Substitutions in a minibinder against a bacterial ECF-like sigma factor protein

The binder covered a largely helical surface of its target, an RNA polymerase sigma-70 ECF-like HTH domain-containing protein from bacteria. This surface combined nonpolar side chains with scattered charges and took in a short strand and a loop. The binder had 63 residues in two helices.

Target sequence: MGEELTRLLQDWRGGDVAARDRLFGEVYETLRAMAAARLGARSSNRTLQATSLVHEALIRLIGSEVDWQDRAHFYALASLKMRSVLVDEARAQAASKRGANPVLLTLSHADLQGGQTVGFDVLALHDALDRLAARDPRSARAVEMAYFGGMEQREIACVLDVSIPTVERDLRFARAWLSQQLS

Starting binder sequence: SEELEELVLAAIAVIPSLGRRLEKAHKEGDPEEAKIIADNLKVHVKVLKRLIKRVEEEAKKEQ

This is the structural model for those sequences.
């Protein structure tokens, strides 16, 4: 999975749509197996319900069937949970005696830092976002949605009820502030 | 548990969203944005894989 995942993501970054389809196919089958295992452990018709729910969710999340504004609000809720997920993973890796490899997220432009992409330690980012939220909660939420939730600027603007230029300014300020705090 | 399953469901929401952003970066010819998104997508998928494994292990214990 790890080597194949890296190859699929590199191919997709290079424009290979077939790599996208293979990645999504693997994710879909894994989620179906998880849902079936959960409901199969409890009663007779829950396996069919779990398969239907995961299938509906994947269609709504991947396809264009769901209104994009409803999808944006769903992603906003997911961004909060994904932040917790990444923090928990980073804490588990930090506790390992054999590998204190930090979980890194990339927020900013490589050219400003000598042409190298700079990742931020998720644990340090988590703490800095709490500090940012105390003074600028909208900018902190925008970063969370963009980098933990993977949301596009128009989706963030919809959830925050502001213009797209406002989101870009909030993200620009937040990235600069976070870079200074974490440097 | 239900909390762990909620976390897995949240993680699957993020992957398609990052995927759309990656495809947009390609269409707009923005290789730096594409690299940022691909690096972050790699992290999210690795974490999702581990979460799914934990859910599967927890389901076995409830049998």
């Amino acid at each position: 999975m790890g080597e194949e995942l890296t190859r699929l993501l590199q191919d997709w970054r290079g424009g290979d749509v077939a790599a996208r389809d293979r990645l999504f196919g693997e994710v879909y089958e894994t989620l179906r197996a998880m849902a079936a295992a959960r409901l199969g452990a409890r009663s007779s018709n829950r396996t069919l319900q779990a398969t239907s729910l995961v299938h509906e969710a994947l269609i709504r999340l991947i396809g264009s069937e769901v209104d994009w504004q409803d999808r944006a609000h769903f992603y906003a809720l997911a961004s909060l949970k994904m932040r917790s997920v990444l923090v928990d993973e980073a804490r588990a890796q930090a506790a390992s005696k054999r590998g204190a490899n930090p979980v890194l997220l990339t927020l900013s432009h490589a050219d400003l830092q000598g042409g190298q992409t700079v990742g931020f330690d998720v644990l340090a980012l988590h703490d800095a976002l709490d500090r940012l939220a105390a003074r600028d909660p909208r900018s902190a939420r925008a970063v969370e949605m963009a980098y933990f939730g993977g949301m596009e600027q128009r989706e963030i603007a919809c959830v925050l009820d502001v213009s797209i230029p406002t989101v870009e300014r909030d993200l620009r300020f937040a990235r600069a502030w976070l870079s200074q705090q974490l440097s | 548990s239900e909390e762990l399953e909620e976390l897995v469901l949240a993680a699957i929401a993020v992957i398609p969203s990052l995927g759309r952003r990656l495809e947009k970066a390609h269409k707009e010819g923005d290789p730096e944005e594409a690299k940022i998104i691909a690096d972050n997508l790699k992290v999210h998928v690795k974490v999702l894989k581990r979460l799914i494994k934990r859910v599967e292990e927890e389901a076995k214990k409830e049998q």

All structures and effects came from computational modelling and scoring of the interface, and none was measured experimentally. Each trial was compared with the parent sequence, the best design up to that point. Substitutions were always in the binder.

Trial 1 put tryptophan in place of His44, a second-helix residue that lay against target Met82 and Leu86 and hydrogen-bonded to the backbone of target Phe148. The modelled interface deteriorated. The variant could not be placed reliably on the target, possibly because the double ring was too large for this recess.

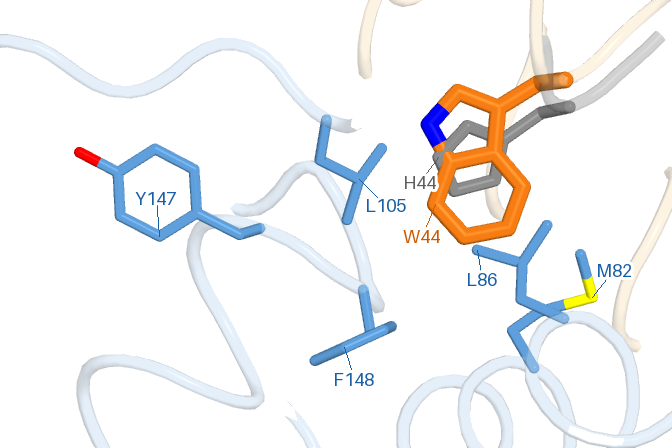
Tryptophan in place of His44 near target Met82, Leu86 and Phe148, with the old side chain gray, the new one orange and target residues blue. Here and below, any dashes link polar atoms that lie close in one sampled model; the description keeps to bonds found in a majority of the models.

Trial 2 combined tyrosine in place of Leu22, which touched target Trp12 and Arg13 from the first helix, with leucine in place of Ala38, which had no persistent contact. The pair was inferior by the score. No dependable binding mode emerged, and the effects of the two larger side chains could not be separated.

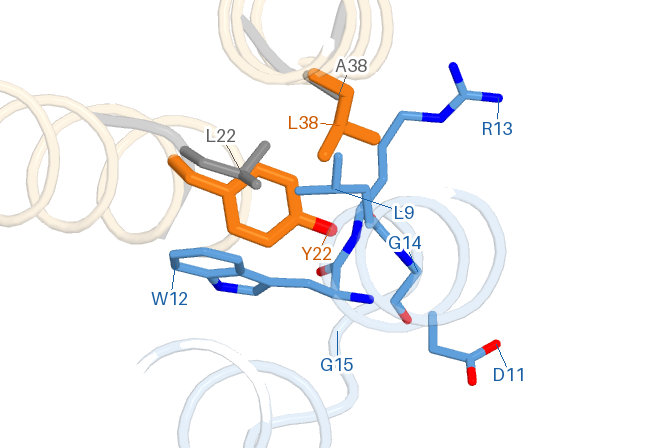
Tyrosine in place of Leu22 and leucine in place of Ala38, overlaid on the parent pose near target Trp12 and Arg13.

Trial 3 introduced phenylalanine in place of Leu7, lysine in place of Ala10 and alanine in place of Glu32. Leu7 had rested on target Val85 and Ala10 on target Lys81, while Glu32 made no regular contact. The result was a predicted loss, with an uncertain position on the target. A long, positive side chain beside target Lys81 was one plausible cause.

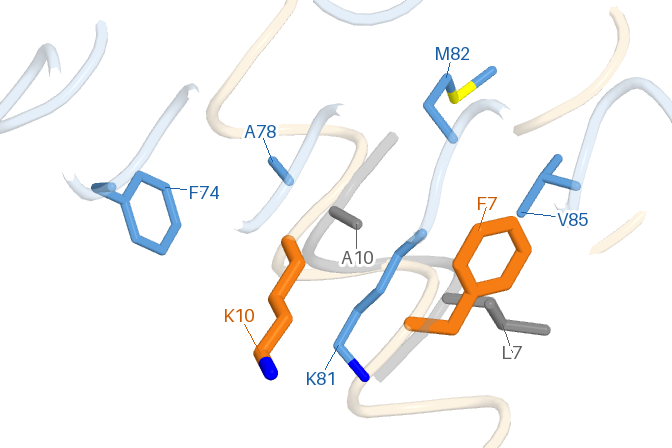
Lysine in place of Ala10 and phenylalanine in place of Leu7, overlaid on the parent pose near target Lys81 and Val85.

In trial 4, the second helix received tyrosine in place of Ile36, which lay on target strand residues Thr106 and Ser108, and glutamate in place of Val43, which grazed target Leu86, Val103 and Leu104. This variant was expected to be a weaker binder. Its placement was unresolved, perhaps because the ring crowded the strand or the charge sat poorly among nonpolar groups.

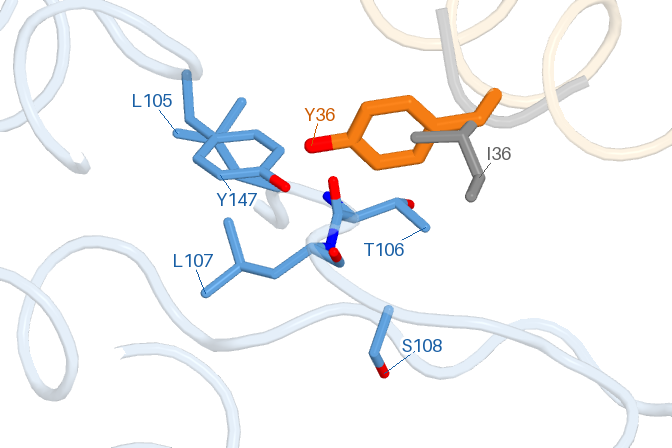
Tyrosine in place of Ile36, overlaid on the parent pose near target Thr106 and Ser108.

Trial 5 tested isoleucine in place of His26 and alanine in place of Glu62. His26 had hydrogen-bonded to the backbone of target Arg13 and touched target Gly14 and Gly15; Glu62 had formed a salt bridge with target Arg42. The modelled interface deteriorated, and no arrangement was trustworthy. Neither new side chain could make those polar interactions, which may have contributed.

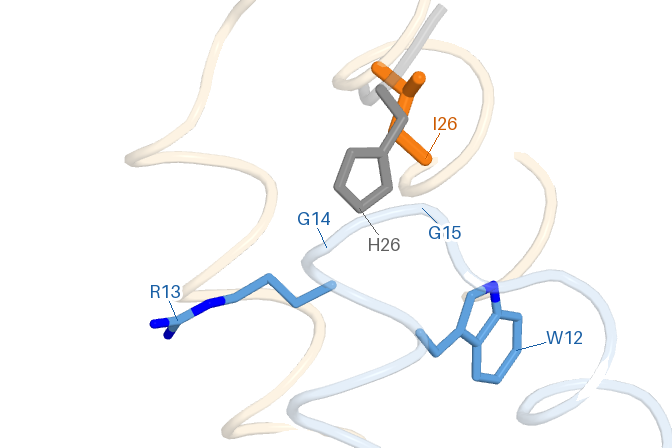
Isoleucine in place of His26, overlaid on the parent pose near target Arg13, Gly14 and Gly15.

Trial 6 put glutamate in place of Pro16, which contacted target Ile62 from the middle of the first helix. The modelled interface improved, and the variant became the parent sequence. Glu16 kept that contact, reached target Phe24 and hydrogen-bonded to target Tyr75. Binder Val14 gained contact with target Phe148, although binder Arg21 and His44 lost hydrogen bonds to the target backbone. The benefit probably came from the added contacts or from a more regular helix, since proline lacks the amide hydrogen that helices use for bonding.

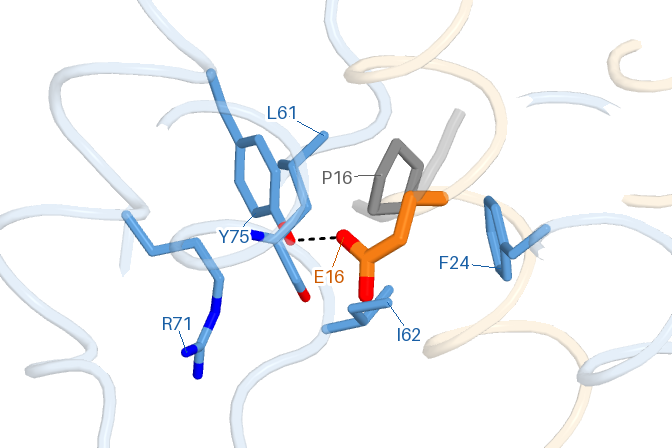
Glutamate in place of Pro16 near target Phe24, Ile62 and Tyr75.

Trial 7 used aspartate in place of Glu5, a first-helix residue then in a salt bridge with target Arg38. The score was essentially unchanged, and Glu5 was retained. The shorter acid made the same bridge, suggesting that either length served.

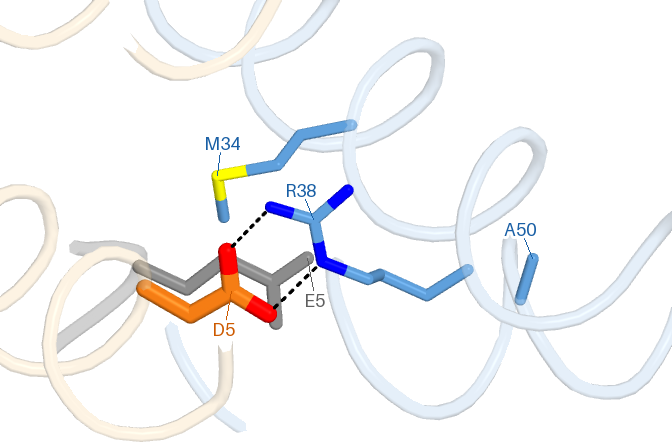
Aspartate in place of Glu5 near target Arg38.

Trial 8 combined glutamate in place of Asp39, phenylalanine in place of His44 and glutamate in place of Ala59. Asp39 had only brushed target Thr106, His44 now touched target Met82, and Ala59 had no stable partner. A large predicted gain followed, and all three were carried forward. Phe44 packed against target Met82, Leu86, Leu105 and Phe148, and binder Val43 settled on target Leu86, while neither glutamate added a contact. A single nonpolar ring seemed to suit this hydrophobic recess better than polar histidine or bulkier tryptophan, although it was never tested alone.

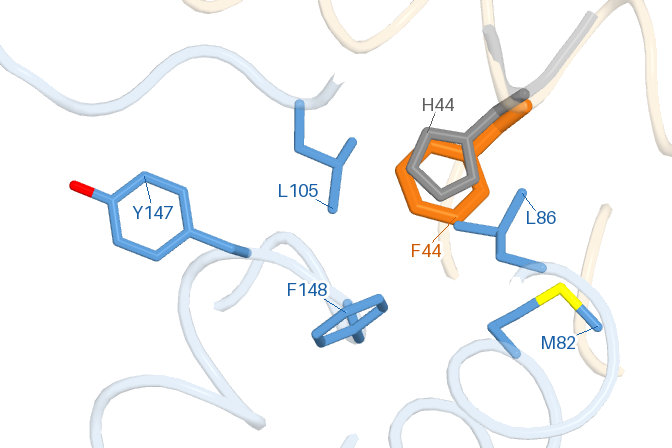
Phenylalanine in place of His44 among target Met82, Leu86, Leu105 and Phe148.

Trial 9 introduced lysine in place of Ala10, glutamine in place of Glu23 and lysine in place of Glu39. Ala10 had sat against target Ala78 and Lys81, Glu23 had touched target Val17 and paired with target Arg20, and Glu39 had skimmed target Thr106. The variant was far inferior by the score and had no well-defined docking position. This second loss involving Lys10 suggested crowding or repulsion at target Lys81, though removal of the Glu23 charge could also have mattered.

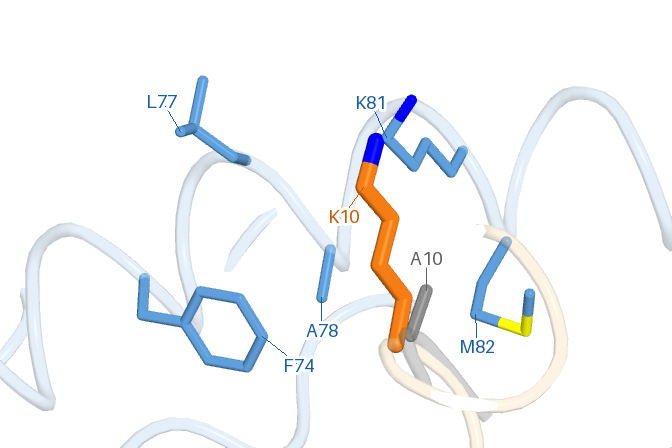
Lysine in place of Ala10, overlaid on the parent pose near target Ala78 and Lys81.

Trial 10 placed asparagine in place of Val14, a first-helix residue bordered by target Met82, Phe148 and Gly149. The modelled interface deteriorated sharply. Asn14 still touched Met82 and Gly149 but exchanged packing on Phe148 for a hydrogen bond to its backbone, and binder Val43 left target Leu86. One hydrogen bond apparently could not repay the cost of a polar amide in this nonpolar site.

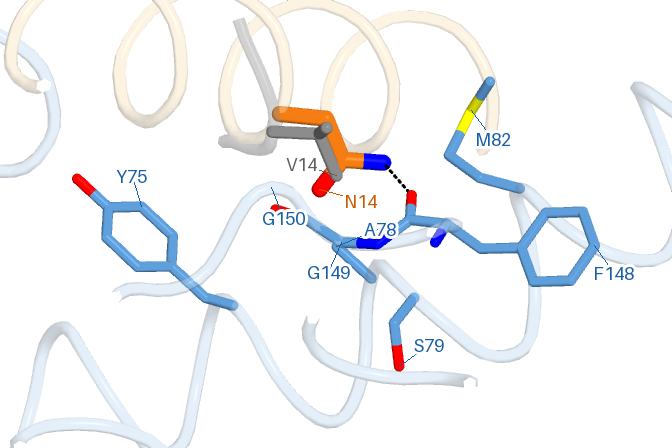
Asparagine in place of Val14 near target Met82, Phe148 and Gly149.

Trial 11 paired phenylalanine in place of Leu7, which touched target Lys81 and Val85, with arginine in place of Glu23, the partner of target Arg20. A much weaker binder was expected. Phe7 kept the same neighbours, but Arg23 lay against target Trp12 and Arg13 without a salt bridge. The binder shifted, and its Glu16 lost the hydrogen bond to target Tyr75. Charge reversal near target arginines was a likely factor, but the larger ring could not be excluded.

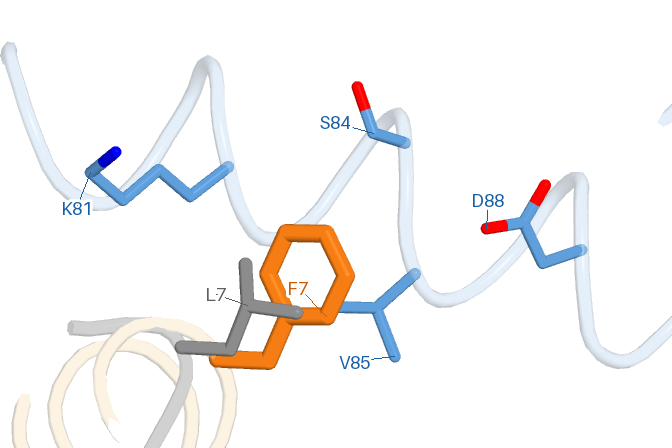
Phenylalanine in place of Leu7 near target Lys81 and Val85.

Trial 12 tested tyrosine in place of Arg20, a first-helix residue close to the like charges of target Arg20 and Arg71. The variant was inferior by the score. Tyr20 packed on target His55, the binder moved, and binder Lys24 gained a salt bridge with target Glu152. These contacts looked favourable and did not explain the loss.

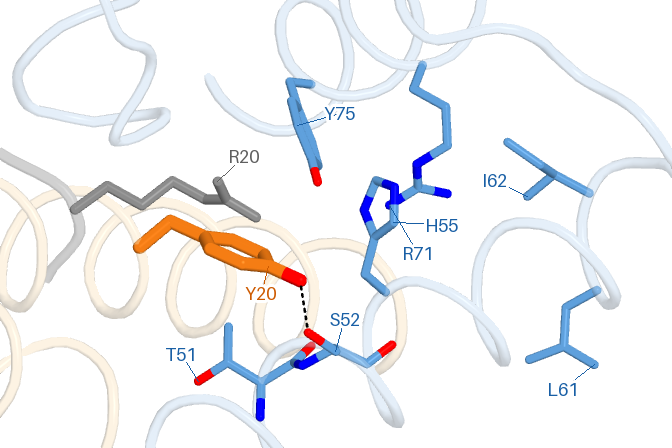
Tyrosine in place of Arg20 near target His55 and Arg71.

Trial 13 examined tyrosine in place of Leu22 alone, where the leucine now made only marginal contact with target Trp12. There was no clear predicted gain or loss, and the parent sequence was kept. The binder shifted and Tyr22 found no consistent partner. This tolerance cast suspicion on Leu38 in trial 2, although the parent sequence had since changed.

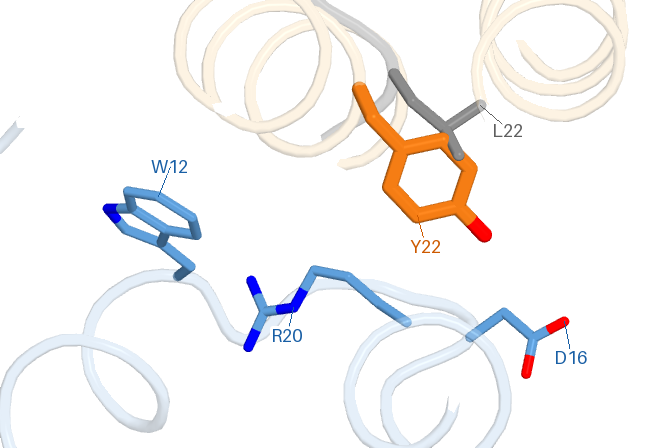
Tyrosine in place of Leu22 near target Trp12.

Trial 14 combined threonine in place of Leu7, arginine in place of Ala13 and proline in place of Lys49. Leu7 had contacted target Lys81 and Val85, and Ala13 target Phe74 and Tyr75; Lys49 had touched target Gly2 and Leu5 and bonded to the Gly2 backbone. The predicted loss was large. In a displaced binder, Thr7 kept only Lys81, Arg13 kept only Tyr75, and Pro49 had no lasting contact. Binder Glu6 lost its bridge to target Lys81 as binder Glu3 gained one, and Phe44 left target Leu105. Arginine may have been too large for the aromatic patch, and proline may have distorted the second helix.

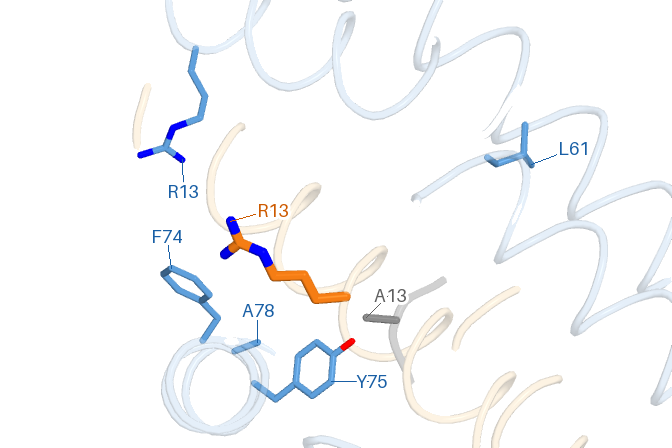
Arginine in place of Ala13 near target Phe74 and Tyr75.

Trial 15 introduced serine in place of Leu7, still against target Lys81 and Val85, and histidine in place of Leu41, which touched target Leu9. The variant was superior by the score and became the parent sequence. Ser7 only grazed its neighbours and His41 had no sustained contact, but the binder repositioned. Its Glu3 formed a salt bridge with target Lys81, and its Glu5 packed on target Tyr28, albeit near the like charge of target Glu29. Removing the leucines may have allowed a better overall seating, but neither substitution was isolated.

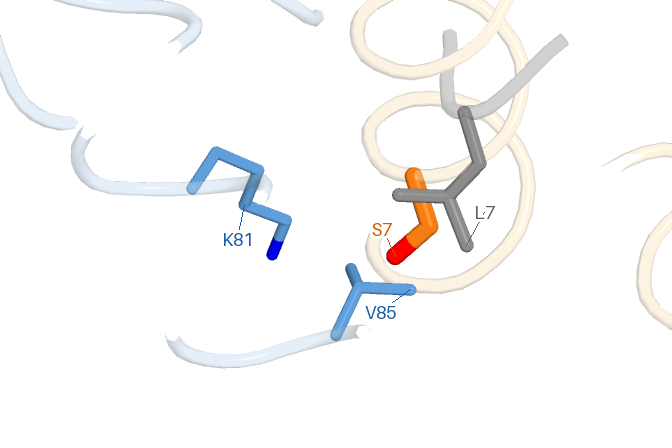
Serine in place of Leu7 near target Lys81 and Val85.

Trial 16 put threonine in place of Glu56, a second-helix residue with no steady partner. The modelled interface was about as good as before, and Glu56 was kept. Thr56 lightly touched target Thr47 while binder Val55 lost contact with it, consistent with a minor role for this peripheral position.

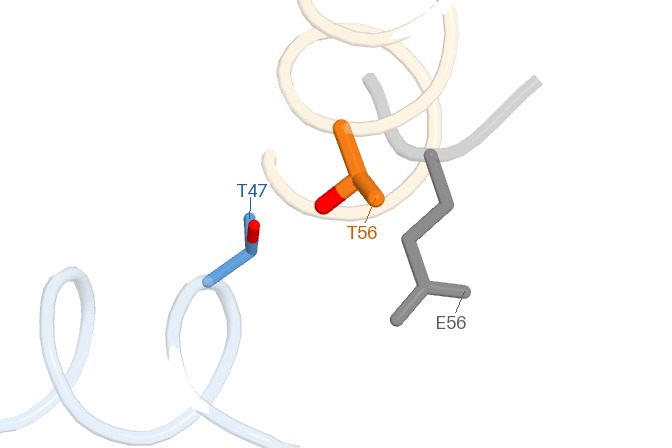
Threonine in place of Glu56 near target Thr47.

The best design was that of trial 15, carrying Ser7, Glu16, Glu39, His41, Phe44 and Glu59. It was far superior to the starting design by the score, and its interface was predicted with confidence.

Final binder sequence: SEELEESVLAAIAVIESLGRRLEKAHKEGDPEEAKIIAENHKVFVKVLKRLIKRVEEEEKKEQ

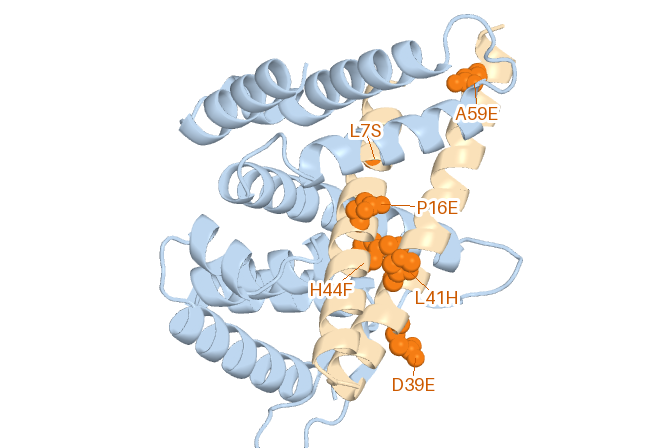
The final complex, with the target pale blue, the binder pale orange and side chains that differ from the start as orange spheres.

Overall, the predictions favoured nonpolar binder residues around target Met82 and Phe148: valine at position 14 and phenylalanine at 44, the latter also reaching target Leu86 and Leu105. Small alanines at 10 and 13 fitted against the target helix bearing Phe74, Tyr75, Ala78 and Lys81, while binder Ile36 and Asn40 held the strand at target Thr106. Glutamate was preferred to proline at 16, where it finally hydrogen-bonded to target His55 and touched target Ile59. Complementary charges bordered this core, with binder Glu3 and Glu6 pairing with target Lys81, and binder Arg20, Lys24 and Arg50 with target Glu155, Glu152 and Glu89, respectively. Positions 7 and 41 did not need leucine when changed together.

The predictions disfavoured tryptophan at 44, asparagine at 14 and tyrosine at 20. Long positive side chains at 10 and 13, loss of the acid at 23 and proline at 49 also accompanied predicted losses, though only in combination with other substitutions.